# Substitutions in a minibinder against a Porticoccaceae glutathione S-transferase family protein

The target was a glutathione S-transferase family protein from Porticoccaceae.

Target sequence: MLKLHGVAVSNYYSMVKLALLEKGIDFEEVRTPPSQEPEFLQMSPLGKIPCIETPNGFLSESVAIIEYLEDLDPEPPLYPLDAFESGKVRQLVQLLVLYVEMPVRRLLNHVFFGGDLADYTRQEVQEALDRSLPALQRAAKFSPYVTGGTFTAADIVCYYTGILVTMMTEKVYGTDRMLEVEGYSDWLAVMRQRPKVQEVDTCMHETMKTFFDNKS

Starting binder sequence: MKTEAEKEFDRLLEKLREYFRTGDPEAFTDEDADRIIELAREVDPEDREEIAMHVFGIIRFMRR

Here is the predicted structure of the unmutated complex.
Amino acid sequence: MLKLHGVAVSNYYSMVKLALLEKGIDFEEVRTPPSQEPEFLQMSPLGKIPCIETPNGFLSESVAIIEYLEDLDPEPPLYPLDAFESGKVRQLVQLLVLYVEMPVRRLLNHVFFGGDLADYTRQEVQEALDRSLPALQRAAKFSPYVTGGTFTAADIVCYYTGILVTMMTEKVYGTDRMLEVEGYSDWLAVMRQRPKVQEVDTCMHETMKTFFDNKS
Amino acid sequence: MKTEAEKEFDRLLEKLREYFRTGDPEAFTDEDADRIIELAREVDPEDREEIAMHVFGIIRFMRR
């Protein structure tokens, strides 16, 4: 049985969990925080989560894991069979990870853990989003899904990335910058009606409740 | 005997538990979230990062 290592509140963990559920692949969740301990580095080269454990070994990097799951069990598909359409999905995934998620994660330590946020970093992230959110608008269709009429890996990535951008930009800049992307709000509502999305969100909420119930 | 920080932390935990019991977003506000995260640095430093991650996860659900 596949083991999914990570923590429930992690953006990248949620992406892999949703992919597993949408494909109907059985898995065990193993609470594993990120770590630089040698034992964990042998499982995940950067010590980051998520990481999956299989009979053949370990695999990290959320997008690589999702692509592995597609190869392992191609139905239901997360990528179109047509090569060009599959390329369009991969293009959107890359745009979201590299030019939306990674820049906005520079705010993460300040927002989540109270770390310092330099003025130039604050400005650089704003400028990065000034370029990447219009690029997302140009590349996405939201009709009703990110790349068109079918649910793909691009929707999985966009759902969790968009939520992170909302949280970070509201806290740091006083406004939800995802609202600049036409079609996003309606698409977000479509995503929230998917049973497997609801399941990930409900399980995350229950994990949080349990964590705080156990505080004395 | 609990410190004032510990007492305030406990009060904020009870507000958070009230949110879980009722679903009422007014039970635990953004200001409460900022405060409990700050207090965790003193009151529960070993868990402070996990507390922060979970509190922000909850705020995310309340703002859907």

All structures and effects on binding described here were computed by a predictive model, and none was measured at the bench.

## L16→D/E49→K/F56→I/I58→V

Predicted affinity was far lower than for the starting design. Binder L16 and I58 had rested against target F212, I58 also against M208, and binder E49 and F56 had covered target V111–F113. The mutant could not be placed reliably. A charge at position 16 and smaller side chains at 56 and 58 may have undermined both hydrophobic patches at once.

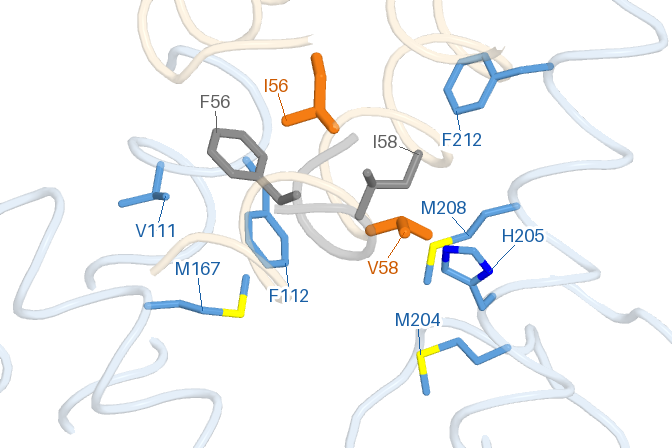
I58→V/F56→I overlaid on the starting pose near target F112, M208 and F212, with old side chains gray, new ones orange and target residues blue. Throughout, dashed lines are the polar contacts of just the one model drawn; a bond that most other predictions lack is treated as absent in the text.

## R17→N/F20→M/D44→E/D47→N

Predicted binding was greatly reduced. In the incumbent, R17 had hydrogen-bonded to the target backbone at F212 and K215, F20 had lain against target H205, M208 and K209, and both aspartates had formed salt bridges with target K215. No dependable complex emerged to show which change mattered.

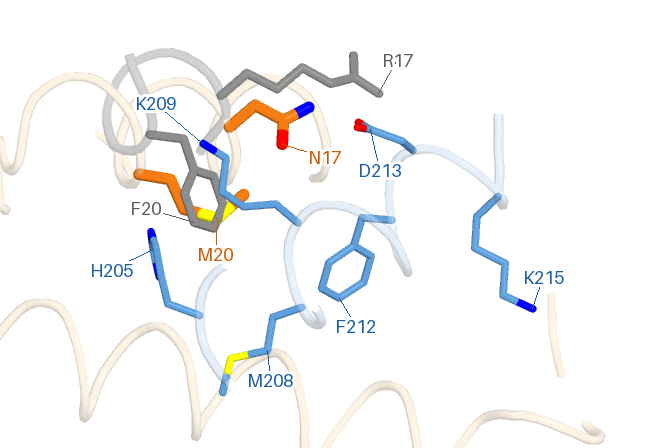
F20→M/R17→N beside target H205, M208, F212 and K215.

## F9→Y/H54→Y/I59→E/R63→K

The predicted effect was negative. Binder Y9 only grazed target K215, and Y54 kept the histidine's partners. Binder E59 gained a salt bridge to target K171, while K63 lost the arginine's bridge to target E170. Elsewhere, binder Y19 lost its hydrogen bond to target H205, and binder V55 and I58 came away from target F212, perhaps because the larger ring at 54 shifted the fit.

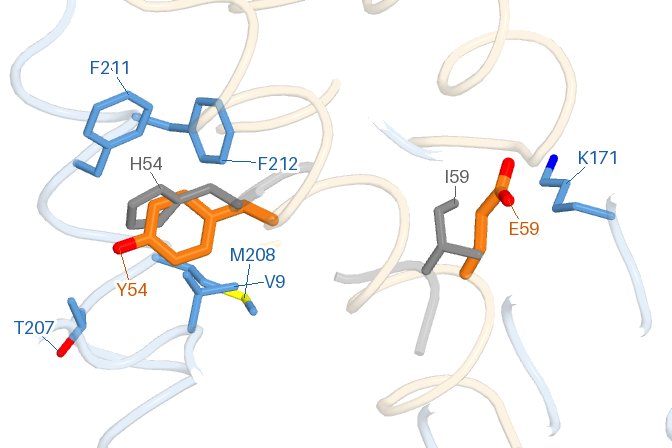
H54→Y/I59→E with target V9, K171, M208, F211 and F212.

## R17→K/I58→A

Predicted affinity was higher, and this mutant became the incumbent. Binder K17 hydrogen-bonded to target S216, replacing the arginine's bonds to the backbone of target F212 and K215. A58 merely brushed target M208, where isoleucine had engaged M208 and F212. Meanwhile, binder Y19 settled against target H205 and binder F20 reached target F212. The smaller residue may have let the first helix sit closer, although neither substitution was tested alone.

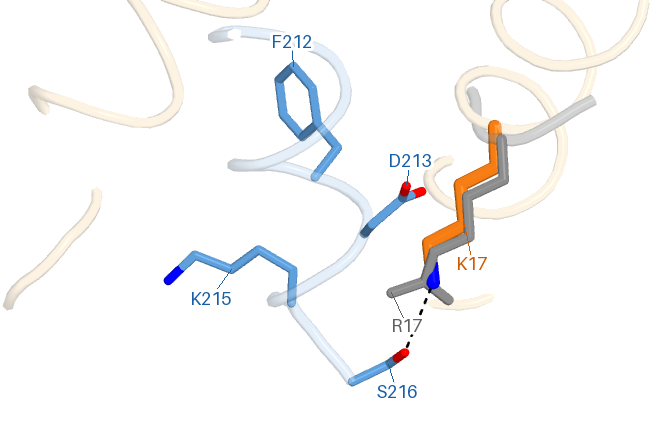
R17→K near target F212, K215 and S216.

## F20→D/F56→M

This pair had a strongly negative predicted effect. Binder D20 hydrogen-bonded to target H205 but gave up the ring's contact with target M208, K209 and F212, probably a poor trade on a largely nonpolar surface. Binder M56 kept target F112 and exchanged V111 for M167. The hydrogen bond from binder Y19 to target H205 disappeared.

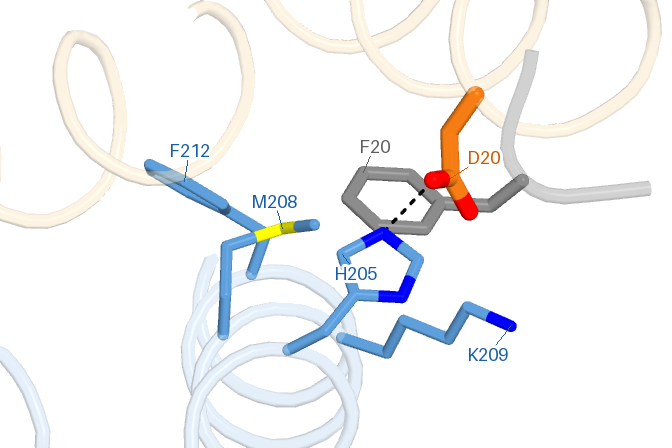
F20→D facing target H205, M208, K209 and F212.

## L13→W/A58→M/F61→Q/R64→Y

Predicted binding was sharply reduced. Binder L13 had met target F212 and K215, F61 had lain across target D201, M204, H205 and M208, and R64 had paired with target D201. The mutant's placement was uncertain, so crowding at 13 and 58 and loss of the ring at 61 remained only possible causes.

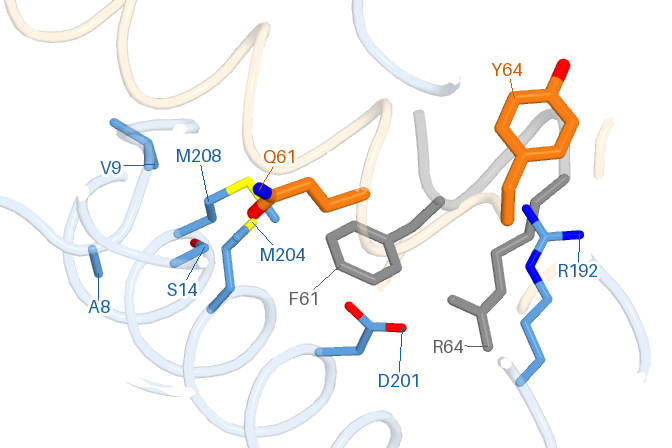
F61→Q/R64→Y overlaid on the incumbent's pose near target R192, D201, M204 and M208.

## F20→L/H54→Y

Predicted affinity was lower than the incumbent's. Binder L20 still touched target M208, K209 and F212 and made a backbone hydrogen bond to H205, while Y54 retained target V9, M208, F211 and F212. The clearer losses lay elsewhere: binder Y19 left target H205, and binder R60 lost a salt bridge to target D201. Conservative substitutions thus appeared able to disturb other contacts while keeping most of their own.

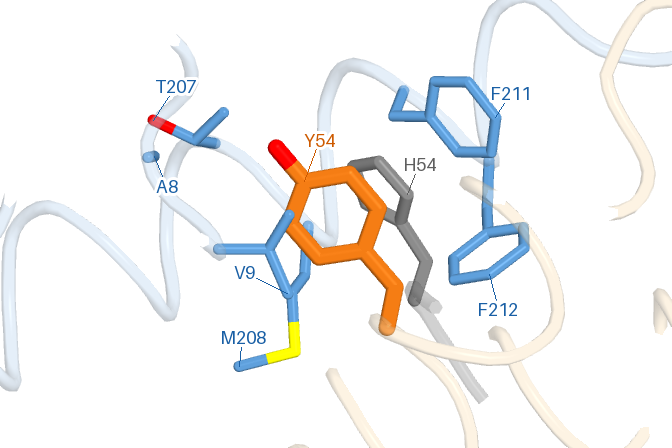
H54→Y among target V9, M208, F211 and F212.

## F20→H/D34→S/M53→Y/R64→G

The predicted effect was large and negative. The substitutions removed the charges that had linked binder D34 to target K171 and binder R64 to target D201. They also made position 20 more polar and put a rigid ring where binder M53 had fitted among target V9, F112 and F113. Without a trustworthy complex, these effects could not be separated.

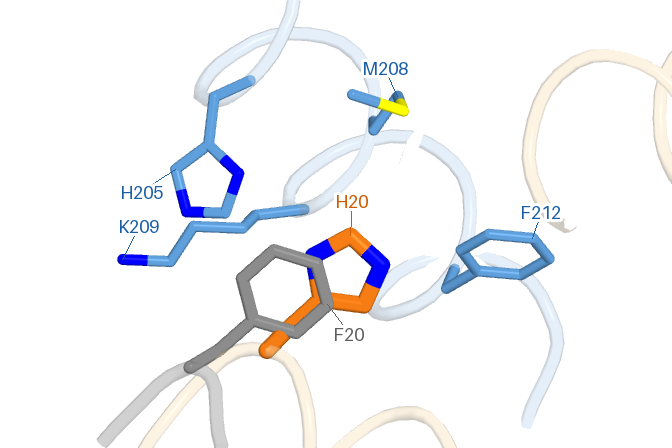
F20→H beside target H205, M208, K209 and F212.

## R41→K/E49→W/F56→Q/R60→Y

Predicted binding was greatly improved, and all four substitutions were carried into a new incumbent. Binder W49 reached target V7 and P34 as well as F113, the glutamate's only partner. Q56 stayed against target F112 and hydrogen-bonded to the backbone of V111 and F112, which a phenylalanine side chain cannot do.

Binder Y60 kept target I163, gave up M204 and the salt bridge to D201, and gained M167 and a hydrogen bond to R192. Tyrosine plausibly suited this nonpolar site with a charged rim. Binder K41 made no lasting contact, where arginine had skimmed target F113 and G114, and binder I37 came against F113. The gain could not be assigned to any one substitution.

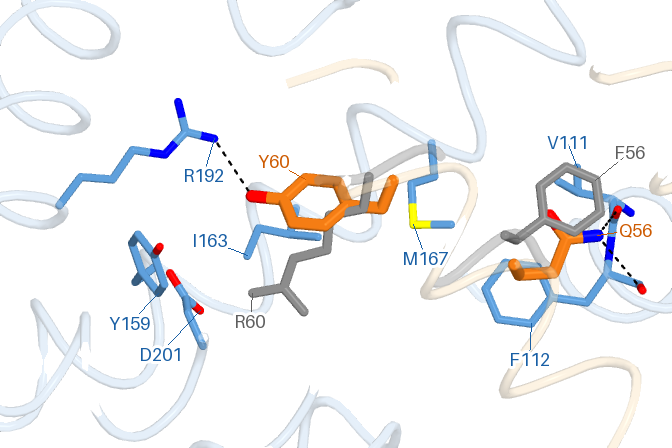
R60→Y/F56→Q with target V111, F112, I163, M167 and R192.

## M53→A/Q56→L/G57→F/R64→Y

Against the new incumbent, predicted affinity was much lower. Binder A53 lost target V9 and F113, L56 could not make the glutamine's hydrogen bonds, and Y64 lost the salt bridge to target D201. Binder F57 reached target V9 and M167, apparently too little compensation. Binder Y19 again parted from target H205.

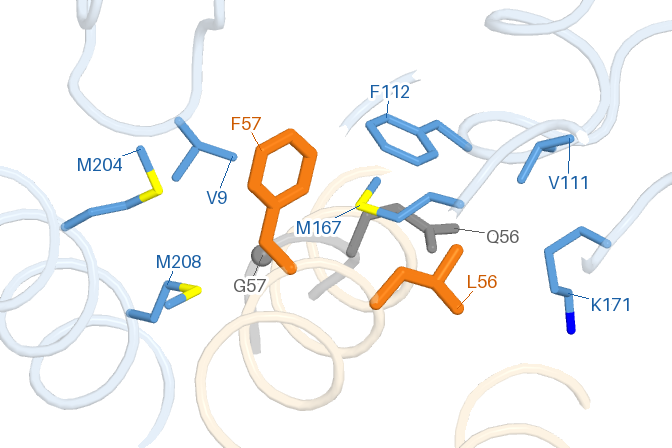
Q56→L/G57→F near target V9, F112, M167 and K171.

## Y19→L/D44→E/I51→L/Q56→D

This mutant showed severely reduced predicted binding. Leucine lacked the hydroxyl with which binder Y19 could bond to target H205, and aspartate lacked the donor group of binder Q56. The milder changes at 44 and 51 affected neighbors of target K215. Lost hydrogen bonds were a plausible cause, but the modelled arrangement was too uncertain to confirm it.

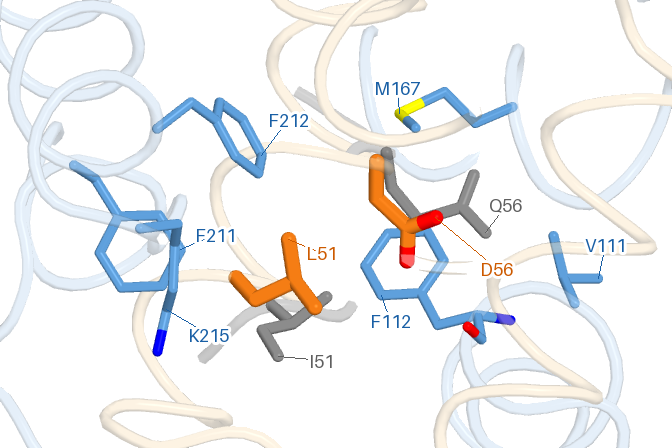
Q56→D/I51→L overlaid on the incumbent's pose near target V111, F112, F211 and K215.

## F20→L/H54→Y in the later background

The predicted effect of this pair was again negative. Binder L20 held target M208 and K209 but lost H205 and F212, while Y54 added target M204. Despite small gains elsewhere, binder I37 left target F113, and binder Y19 lost its bond to target H205, as in every mutant containing Y54.

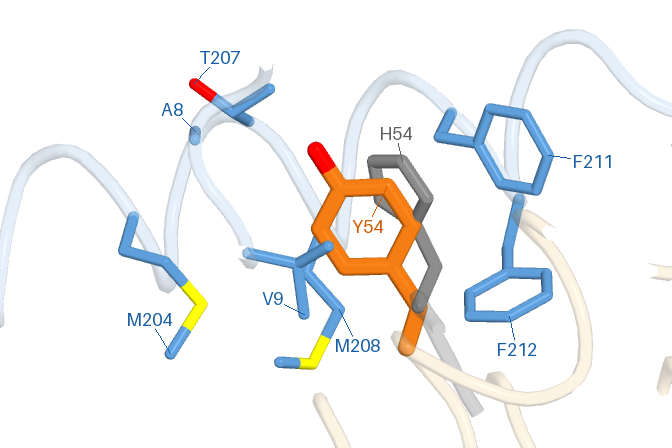
H54→Y among target V9, M204, M208, F211 and F212.

## W49→E/G57→Y

Predicted binding was essentially unchanged, and the incumbent stayed. Binder E49 lost target V7 and P34. Y57 spread across target V9, F112, I163, M167, M204 and M208, where glycine had hardly reached M208, but binder I37 and A52 lost target F113 and binder M53 lost target V9. Gains and losses may have cancelled, or neither substitution mattered much.

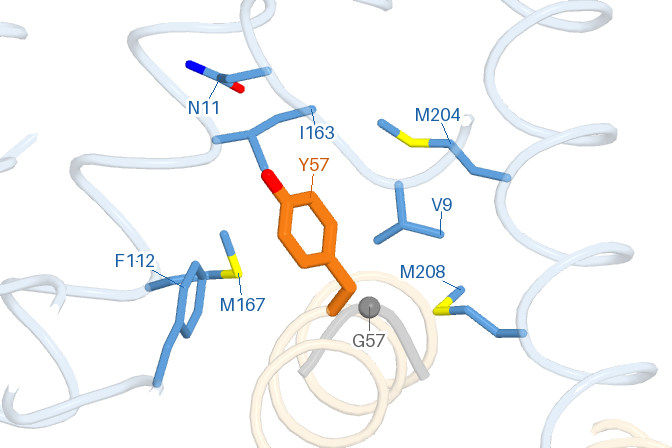
G57→Y surrounded by target V9, F112, I163, M167, M204 and M208.

## D47→Y/R48→I/E50→Q/G57→V

Predicted affinity came out far lower. Binder Y47 lost the salt bridge to target K215, Q50 lost the one to target R31, and I48 lost the hydrogen bond to the backbone of target F113. Binder V57 gained contact with target M204 and M208, and binder K41 picked up the F113 backbone, but the missing charge pairs probably outweighed this.

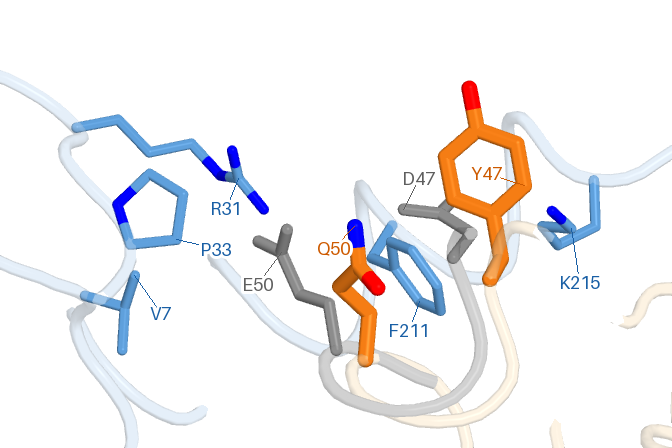
E50→Q/D47→Y near target R31, F211 and K215.

## E50→D/I51→T/M53→T/A58→P

These substitutions greatly reduced predicted binding. They shortened the acid that had reached target R31 and put small polar residues where binder I51 had met target F211 and K215 and binder M53 had met target V9, F112 and F113. Proline at 58 may also have distorted the third helix, though no credible binding mode was available to check.

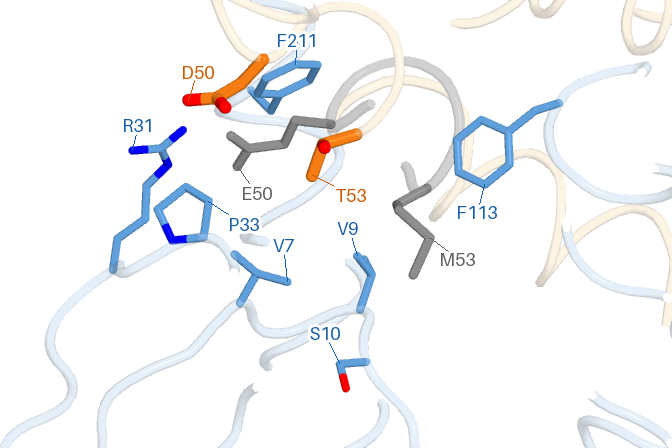
M53→T/E50→D overlaid on the incumbent's pose near target V9, R31, F113 and F211.

## The final design and what the predictions favored

The best design carried R17→K/R41→K/E49→W/F56→Q/I58→A/R60→Y. Its predicted affinity was far higher than the starting design's, and its interface was modelled with confidence.

Final binder sequence: MKTEAEKEFDRLLEKLKEYFRTGDPEAFTDEDADRIIELAKEVDPEDRWEIAMHVQGAIYFMRR

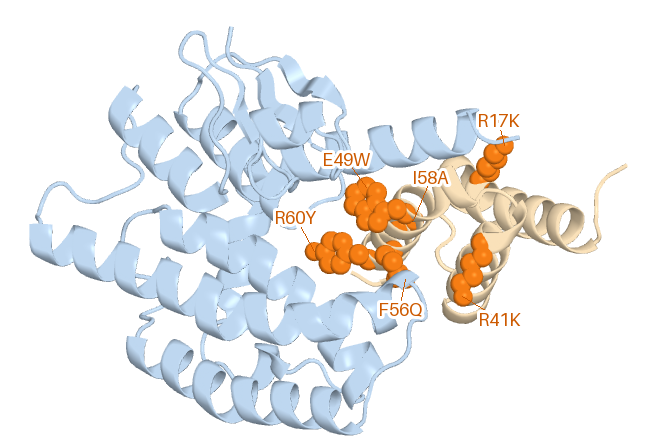
The whole final complex, with the target pale blue, the binder pale orange and side chains that differ from the start as orange spheres.

The predictions favored close, mostly nonpolar coverage of the target helix bearing M204, M208, F211 and F212, supplied by binder L13, L16, F20, I51, H54, V55 and F61. Binder Y19 bonded to target H205, and a small alanine suited position 58. Around target F112 and F113, they favored hydrophobic binder residues at 37, 52 and 53 and a glutamine at 56 to engage the backbone. Tyrosine suited position 60, beside target I163, M167 and R192, while the need for tryptophan at 49 was less certain. At the rim, binder D34, E50, R63 and R64 paired with target K171, R31, E170 and D201 respectively, and binder D44 and D47 with target K215.

The predictions disfavored replacing binder F20, enlarging H54 to tyrosine, shrinking M53, removing the rim charges, and placing charges or proline within the hydrophobic face. Filling position 57 brought no net gain in the mutants tried. Every mutant combined substitutions, so each of these preferences remained an inference.